Mutating a minibinder against a dinitrogenase cofactor biosynthesis domain

The target was a dinitrogenase iron-molybdenum cofactor biosynthesis domain-containing protein from Actinomycetota.

Target sequence: MIIATPIDPEGRSAHSWGKAQWIGVADVRDGSVADWTVHEVRWDESHDAGTHGSHHARVVRFLKEQQIEAVVVDHVGDGMARTLHTMGIPTLQSSPGYAQASVLAALRGHHL

Starting binder: SLLPFLRELNDEEVDVLGRFLAPRFDGVGDPEIERRFRRIVRRHSDVVKRAIEKAERTDVNPPFREFIAELKEFIQ

Predicted complex (target, then binder):
Amino acid sequence: MIIATPIDPEGRSAHSWGKAQWIGVADVRDGSVADWTVHEVRWDESHDAGTHGSHHARVVRFLKEQQIEAVVVDHVGDGMARTLHTMGIPTLQSSPGYAQASVLAALRGHHL
Amino acid sequence: SLLPFLRELNDEEVDVLGRFLAPRFDGVGDPEIERRFRRIVRRHSDVVKRAIEKAERTDVNPPFREFIAELKEFIQ
């Protein structure tokens, strides 16, 4: 299962999805992170600089390119949450600390 | 999810999808973006039908159910 989560430069869970500077992408297999990649997306800049539609398109392009199946976040704005949910991509609650542990914890709690 | 549909889209089509999704939470849409998105859905109708069939077999949230119904209307 391929999971995206916002991160800081140290690989810890970051607060915001829609304004993320960095996204970590986990390929989770058999309860562990089989692959981990880090992407400098700079959505903080595109959120502030572009139109509403161009920012959403950049996020959707990332979801396509990385084949994201779920998102682990602390905060997501209403418009972006609706975009993710409309596409059938669940948003799961992150936890403080290292992002890979946060992803695994979110998946263990997700029986919905 | 609609990942199978996303995989078939080129860069211009992904841009249209993102713009189509963005204004919907306002209740205000761009008619030109909607026309372009309808054309995209019809162009990819076989993969959209397959993605809908898989997605409907899972318990899904209301925004996703509403979008699925909209896609079905677009491919008639």
């Amino acid at each position: 299962m391929i999971i995206a989560t916002p991160i800081d430069p140290e690989g810890r869970s970051a607060h915001s999805w829609g304004k993320a500077q960095w996204i970590g992408v986990a390929d989770v297999r058999d309860g562990s992170v089989a692959d981990w990649t880090v992407h400098e997306v700079r959505w903080d800049e595109s959120h502030d600089a572009g139109t509403h539609g161009s920012h959403h398109a950049r996020v959707v392009r990332f979801l396509k390119e990385q084949q994201i199946e779920a998102v682990v976040v602390d905060h997501v704005g209403d418009g972006m949450a609706r975009t993710l949910h409309t596409m059938g991509i669940p948003t799961l609650q992150s936890s403080p600390g290292y992002a890979q542990a946060s992803v695994l914890a979110a998946l263990r709690g997700h029986h919905l | 999810s609609l990942l199978p549909f996303l995989r078939e889209l080129n860069d211009e089509e992904v841009d249209v999808l993102g713009r189509f999704l963005a204004p919907r939470f306002d209740g205000v849409g761009d008619p030109e973006i909607e026309r372009r998105f309808r054309r995209i859905v019809r162009r990819h109708s076989d993969v959209v039908k397959r993605a809908i069939e898989k997605a409907e077999r899972t318990d899904v949230n209301p925004p996703f159910r509403e979008f699925i119904a909209e896609l079905k209307e677009f491919i008639q």

Every structure described here, and every gain, loss or tie, was computed rather than measured.

The L3I, R19P, L21E variant was dropped, with far worse predicted binding. It could not be placed reliably on the target. In the parent, the best design so far, binder Leu21 lay against target Thr83, Thr86 and Met87, where a charged glutamate would fit poorly. Proline at 19 may also have disrupted the binder's second helix, but the three effects could not be separated.

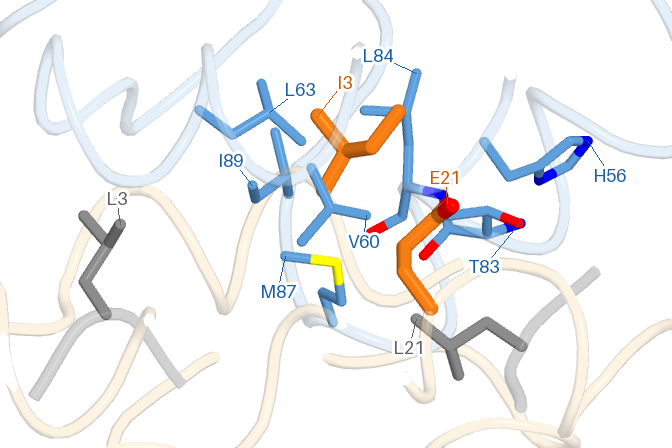
L3I and L21E laid onto the parent's pose near target Leu63, Thr83 and Met87, with old side chains gray, new ones orange and target residues blue. Throughout, dashed lines are the polar contacts of just the one model drawn; a bond that most other predictions lack is treated as absent in the text.

Where L3A and L9Y were made, predicted affinity fell sharply. Binder Leu3, in the first helix, had covered target Gln67, Ile68 and Glu69, whereas alanine only grazed Met87. Tyr9 kept the backbone hydrogen bond to target Lys64, but the binder shifted and lost its Leu2 hydrogen bond to target Met87. The smaller side chain at 3 may have loosened this end.

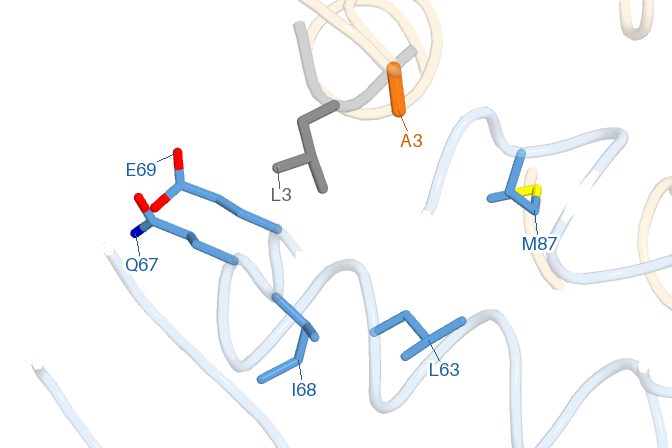
L3A beside target Gln67, Ile68, Glu69 and Met87.

The F64I variant probably bound worse, by prediction. Binder Phe64, in the fourth helix, had rested on target Met87 and Gly88, while isoleucine reached only Thr86. Glycine leaves the backbone exposed, and a flat ring presumably covered it better than a short, branched side chain.

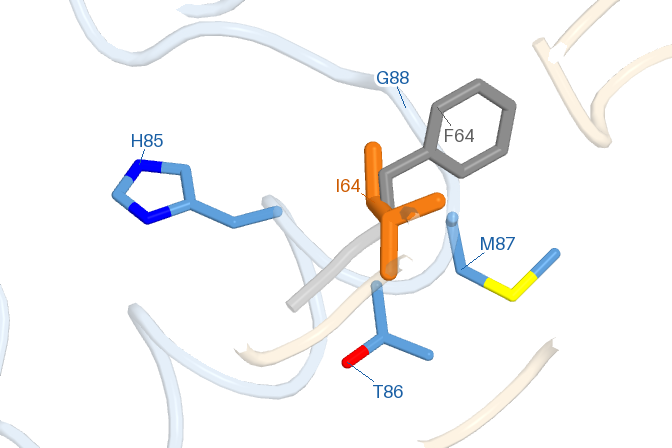
F64I beside target Thr86, Met87 and Gly88.

For L2Y, the model expected binding to fall. Tyrosine, in the binder's opening loop, lay against target Met87, Gly88 and Ile89, but the backbone hydrogen bond to Met87 disappeared, and binder Leu3 let go of target Gln67 and Glu69. Accommodating the ring seemed to cost more than its packing returned.

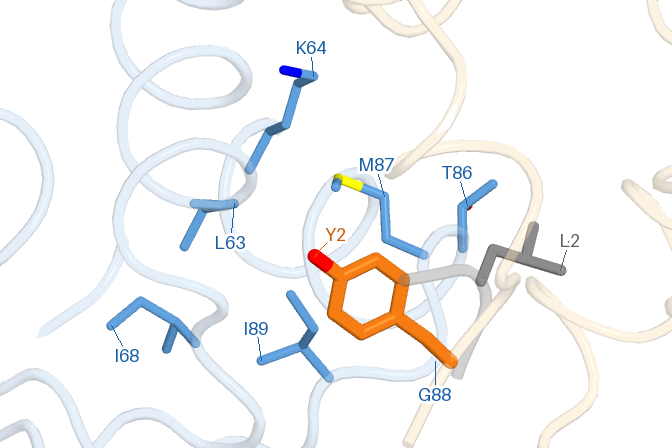
L2Y beside target Met87, Gly88 and Ile89.

The D15E, F25S variant was predicted to bind better and became the parent. Both positions lay in the binder's second helix. Asp15 had hardly reached target Arg61, and the longer glutamate formed a salt bridge with it. Ser25 sat against target Gly79, where phenylalanine had leaned on Arg82. Either the charge pair or the reduced bulk could have helped.

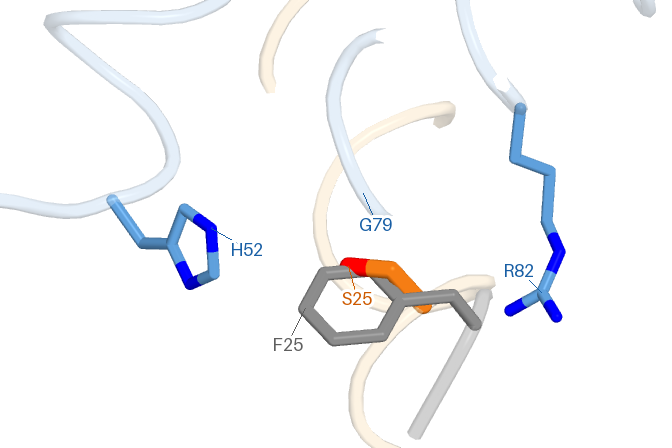
F25S beside target His52, Gly79 and Arg82.

Where V14T, R24M and K54A were made, modelled affinity dropped steeply. Binder positions 24 and 54 had little or no target contact before or after. Thr14, in the second helix, still met target Val60, Arg61 and Lys64, but brought a hydroxyl into a nonpolar contact. That made it a suspect, though this variant could not establish the cause.

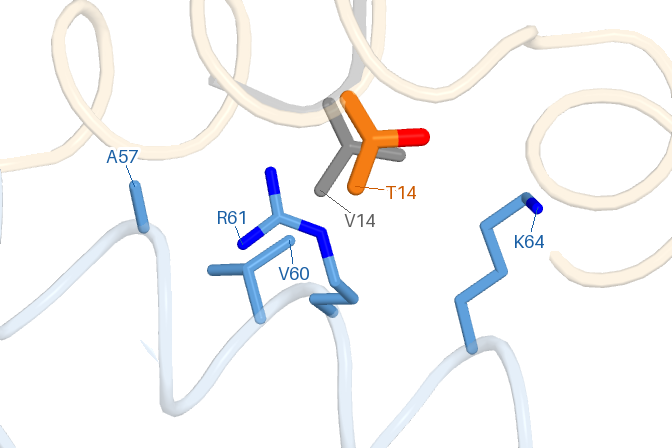
V14T beside target Val60, Arg61 and Lys64.

The L6N, E15K, F67Y variant probably bound far worse, as modelled. No dependable pose emerged. Binder Leu6 had nestled among target Val60, Leu63, Lys64 and Met87, a greasy site ill suited to asparagine. Lys15 would put a positive charge by target Arg61, and Tyr67 would add a hydroxyl to the ring that had touched target Thr86. Any of these might have contributed.

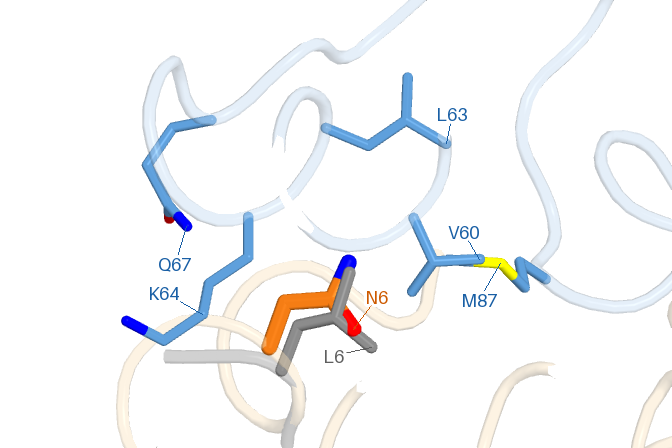
L6N laid onto the parent's pose near target Val60, Leu63, Lys64 and Met87.

For L6P, L21I and F64I, the model expected binding to fall a long way. Again the binder found no reliable placement. All three original side chains had touched target Met87, so this patch was disturbed from three helices at once. Proline, which cannot donate a backbone hydrogen bond, may also have distorted the first helix.

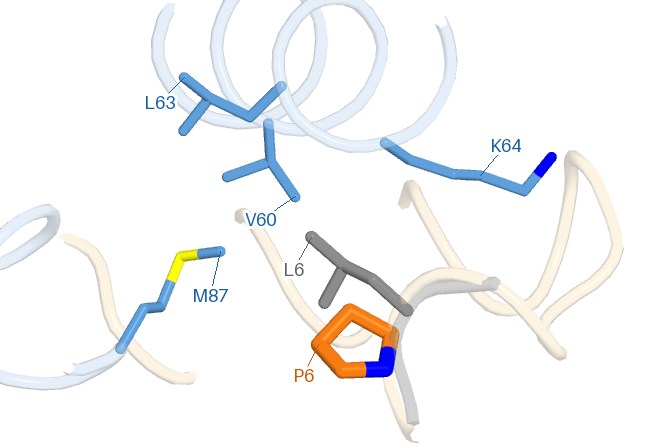
L6P laid onto the parent's pose near target Val60, Leu63, Lys64 and Met87.

The V14T variant was discarded, with far weaker predicted binding. Threonine kept target Val60 and Arg61 but lost Lys64, and the binder's first three residues each lost a contact. This mutation alone was therefore enough for a large loss. Threonine is nearly valine's shape, so polarity was the likely problem: the carbon stems of arginine and lysine can form a nonpolar surface despite their charged tips.

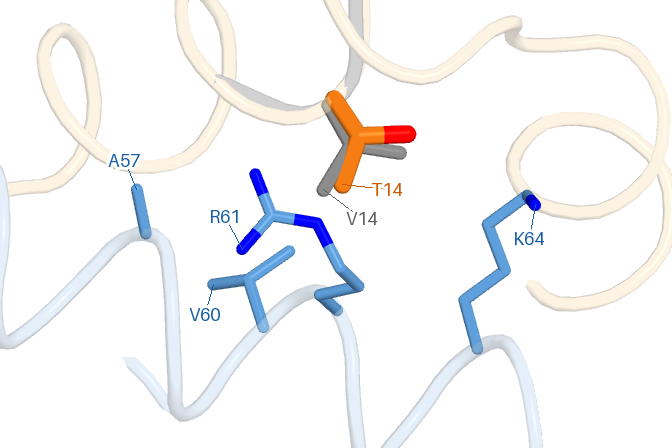
V14T beside target Ala57, Val60, Arg61 and Lys64.

Where E15A, R24P and F67I were made, computed affinity declined greatly. Binder Ala15 could not make the salt bridge to target Arg61, while Ile67 still touched target Thr86. Pro24 made no lasting target contact, though it may have strained the second helix. The lost charge pair was only one possible cause.

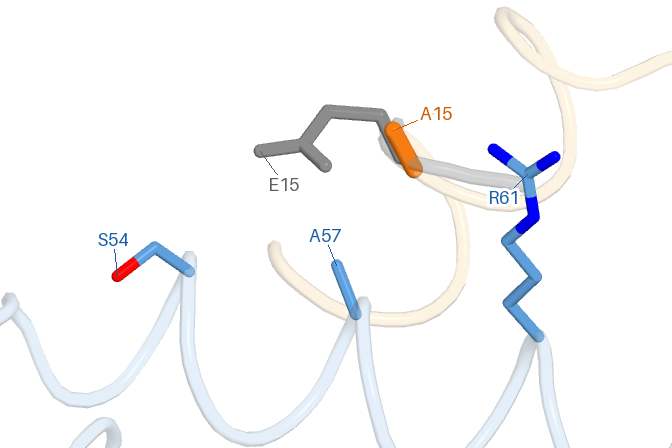
E15A beside target Ser54, Ala57 and Arg61.

The L2R, L3H, A22L variant probably bound worse, according to the prediction. Binder Arg2 lost its hold on target Met87, His3 hydrogen-bonded to the backbone of target Glu69, Met87 and Gly88, and Leu22 lay on target Thr83, Thr86 and Met87, where alanine had touched His56. The whole binder shifted, and its Leu17 left target Val60. New hydrogen bonds apparently did not repay the disturbed packing.

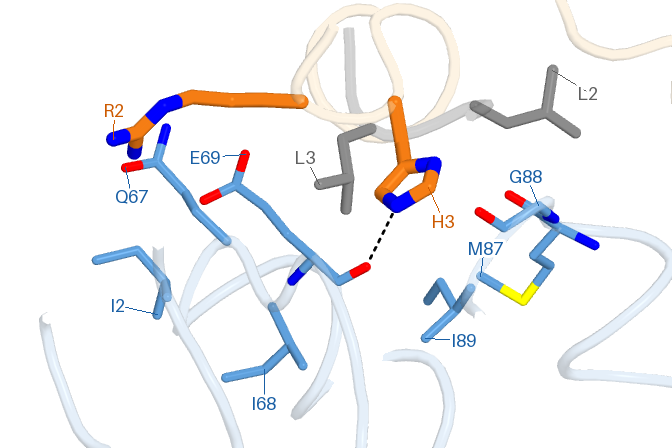
L3H and L2R beside target Glu69, Met87 and Gly88.

For F64I, now on the parent carrying Glu15 and Ser25, the model expected a large fall in binding. Isoleucine again touched only target Thr86, giving up Met87 and Gly88, and binder Leu2 again lost its backbone hydrogen bond. The repeat suggested that the ring also helped seat the binder's opening loop.

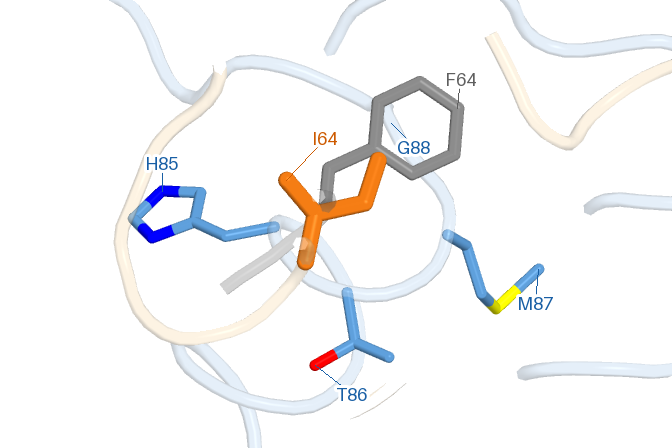
F64I beside target His85, Thr86, Met87 and Gly88.

The V14T, R19H variant was set aside, with far poorer predicted binding. Binder His19 touched target Gly53 just as arginine had, while Thr14 lost target Lys64. The pattern resembled V14T alone, so it said little about histidine.

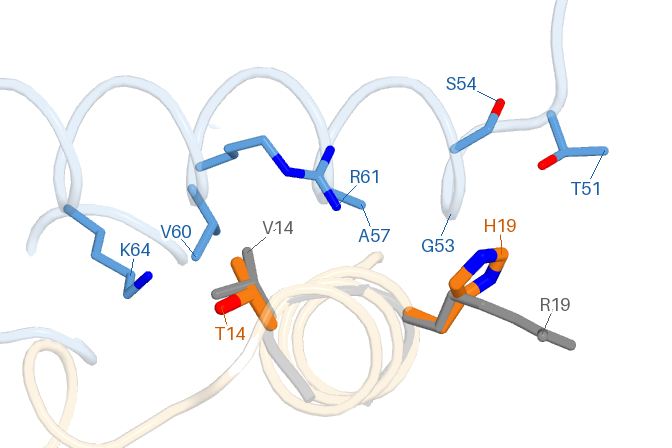
V14T and R19H beside target Gly53, Val60, Arg61 and Lys64.

Where P23A was made, predicted affinity climbed, and this variant became the parent. Neither residue held a lasting target contact, and binder Asn61 even lost a hydrogen bond to the backbone of target His85. The contacts did not explain the gain. Alanine may simply have steadied the second helix.

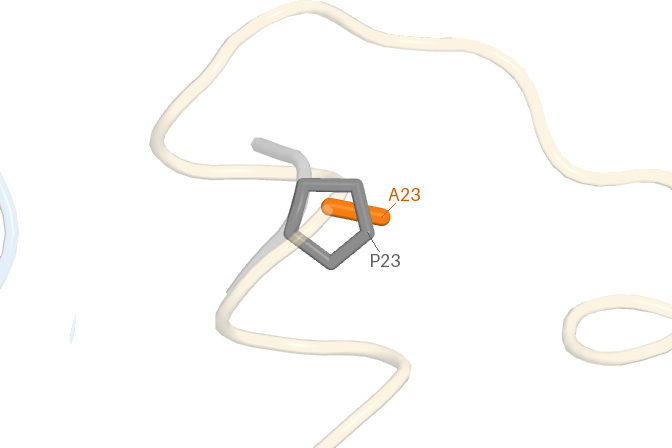
P23A, with no target residue close enough to be drawn.

The A51L, P63L, F64Y variant probably bound better, as computed, and was carried forward. Binder Leu51, in the third helix, stayed clear of the target. Leu63, in the fourth, added target Arg82 to the existing His85 contact, and Tyr64 kept a ring on target Met87 and Gly88. The binder's Asn61 hydrogen bond also returned. No single mutation could be credited, but tyrosine was tolerated in this combination.

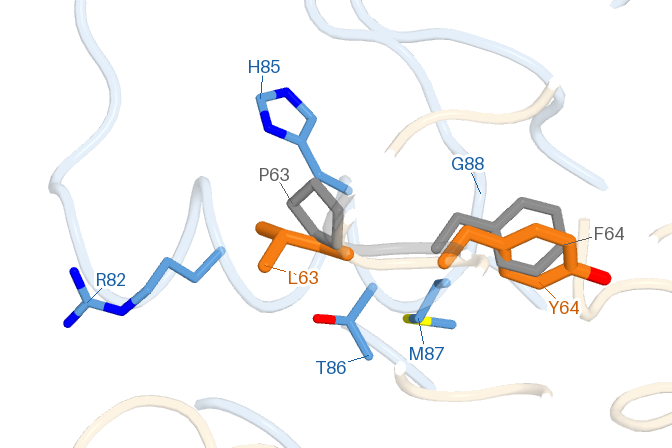
F64Y and P63L beside target Arg82, His85, Met87 and Gly88.

For L3I and V14A, the model expected binding to weaken. Binder Ile3 gave up target Gln67 and Glu69 and only brushed Ile68 and Ile89. Ala14 scarcely reached target Val60, Arg61 and Lys64. Both residues remained nonpolar, which suggested that size and shape mattered too.

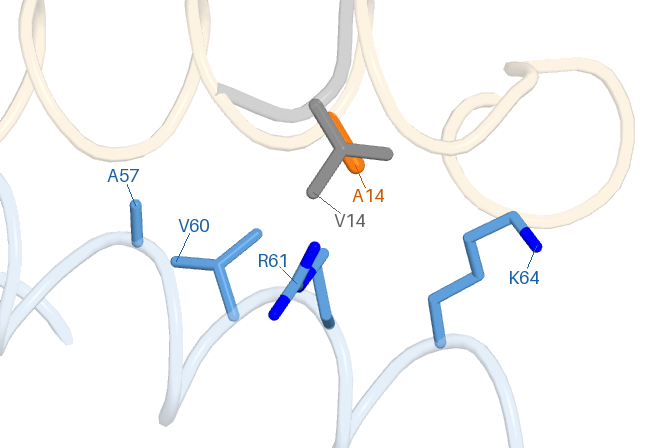
V14A beside target Val60, Arg61 and Lys64.

The L63E variant brought no predicted gain or loss, and the parent was retained. Binder Glu63 kept the contact with target His85 but lost Arg82, forming no salt bridge with it. Leucine's extra packing thus appeared dispensable.

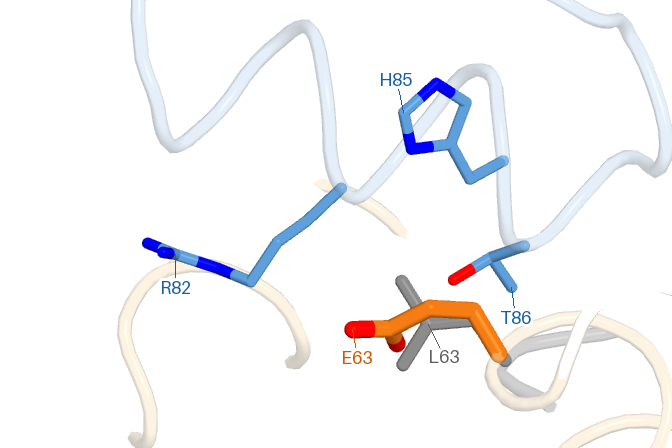
L63E beside target Arg82, His85 and Thr86.

Where R7K was made, modelled affinity was roughly preserved, and the parent again stayed. Binder Arg7, in the first helix, had hydrogen-bonded to target Gln67, whereas lysine only skimmed Gln67 and Lys64. That bond seemed to add little, perhaps because water could replace it.

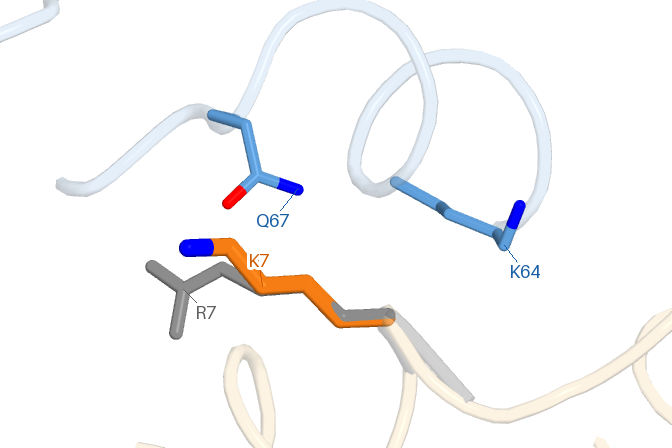
R7K beside target Lys64 and Gln67.

The best design overall carried D15E, P23A, F25S, A51L, P63L and F64Y, and was predicted to bind far better than the starting binder.

Final binder: SLLPFLRELNDEEVEVLGRFLAARSDGVGDPEIERRFRRIVRRHSDVVKRLIEKAERTDVNPLYREFIAELKEFIQ

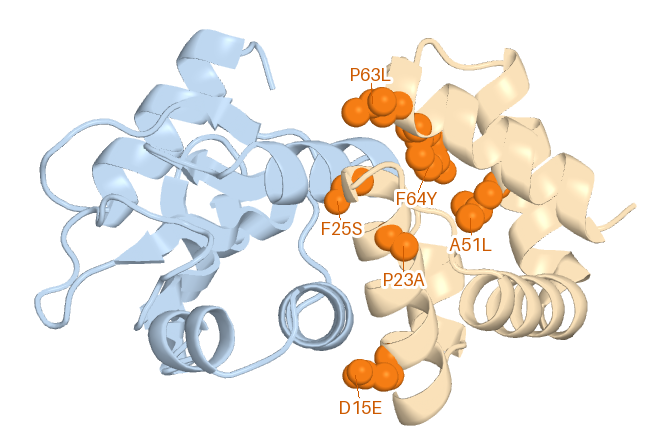
The whole final complex, with the target pale blue, the binder pale orange and side chains that differ from the start as orange spheres.

The predictions favored a binder that covered two neighboring target surfaces, one around Val60, Arg61 and Lys64 and the other around Thr83 to Gly88. The clearest preferences were for valine at binder position 14, nonpolar and large enough to reach the first surface, and an aromatic ring at 64, over target Met87 and Gly88. Leucine at binder position 2 was favored over tyrosine, preserving the backbone hydrogen bond to target Met87. Leucines at 3, 6 and 21 also looked worth keeping, although they were changed only alongside other mutations.

Glutamate at binder position 15 and serine at 25 were favored as a pair, though the salt bridge to target Arg61 was not among the final design's steady contacts. Alanine was preferred to proline at 23, and positions 7 and 63 each tolerated the substitution tried last there. The predictions argued against threonine at 14 and isoleucine at 64 and, less directly, against new prolines in helices, polar residues on the greasy patch around target Met87, and extra contacts gained by displacing the binder's opening residues.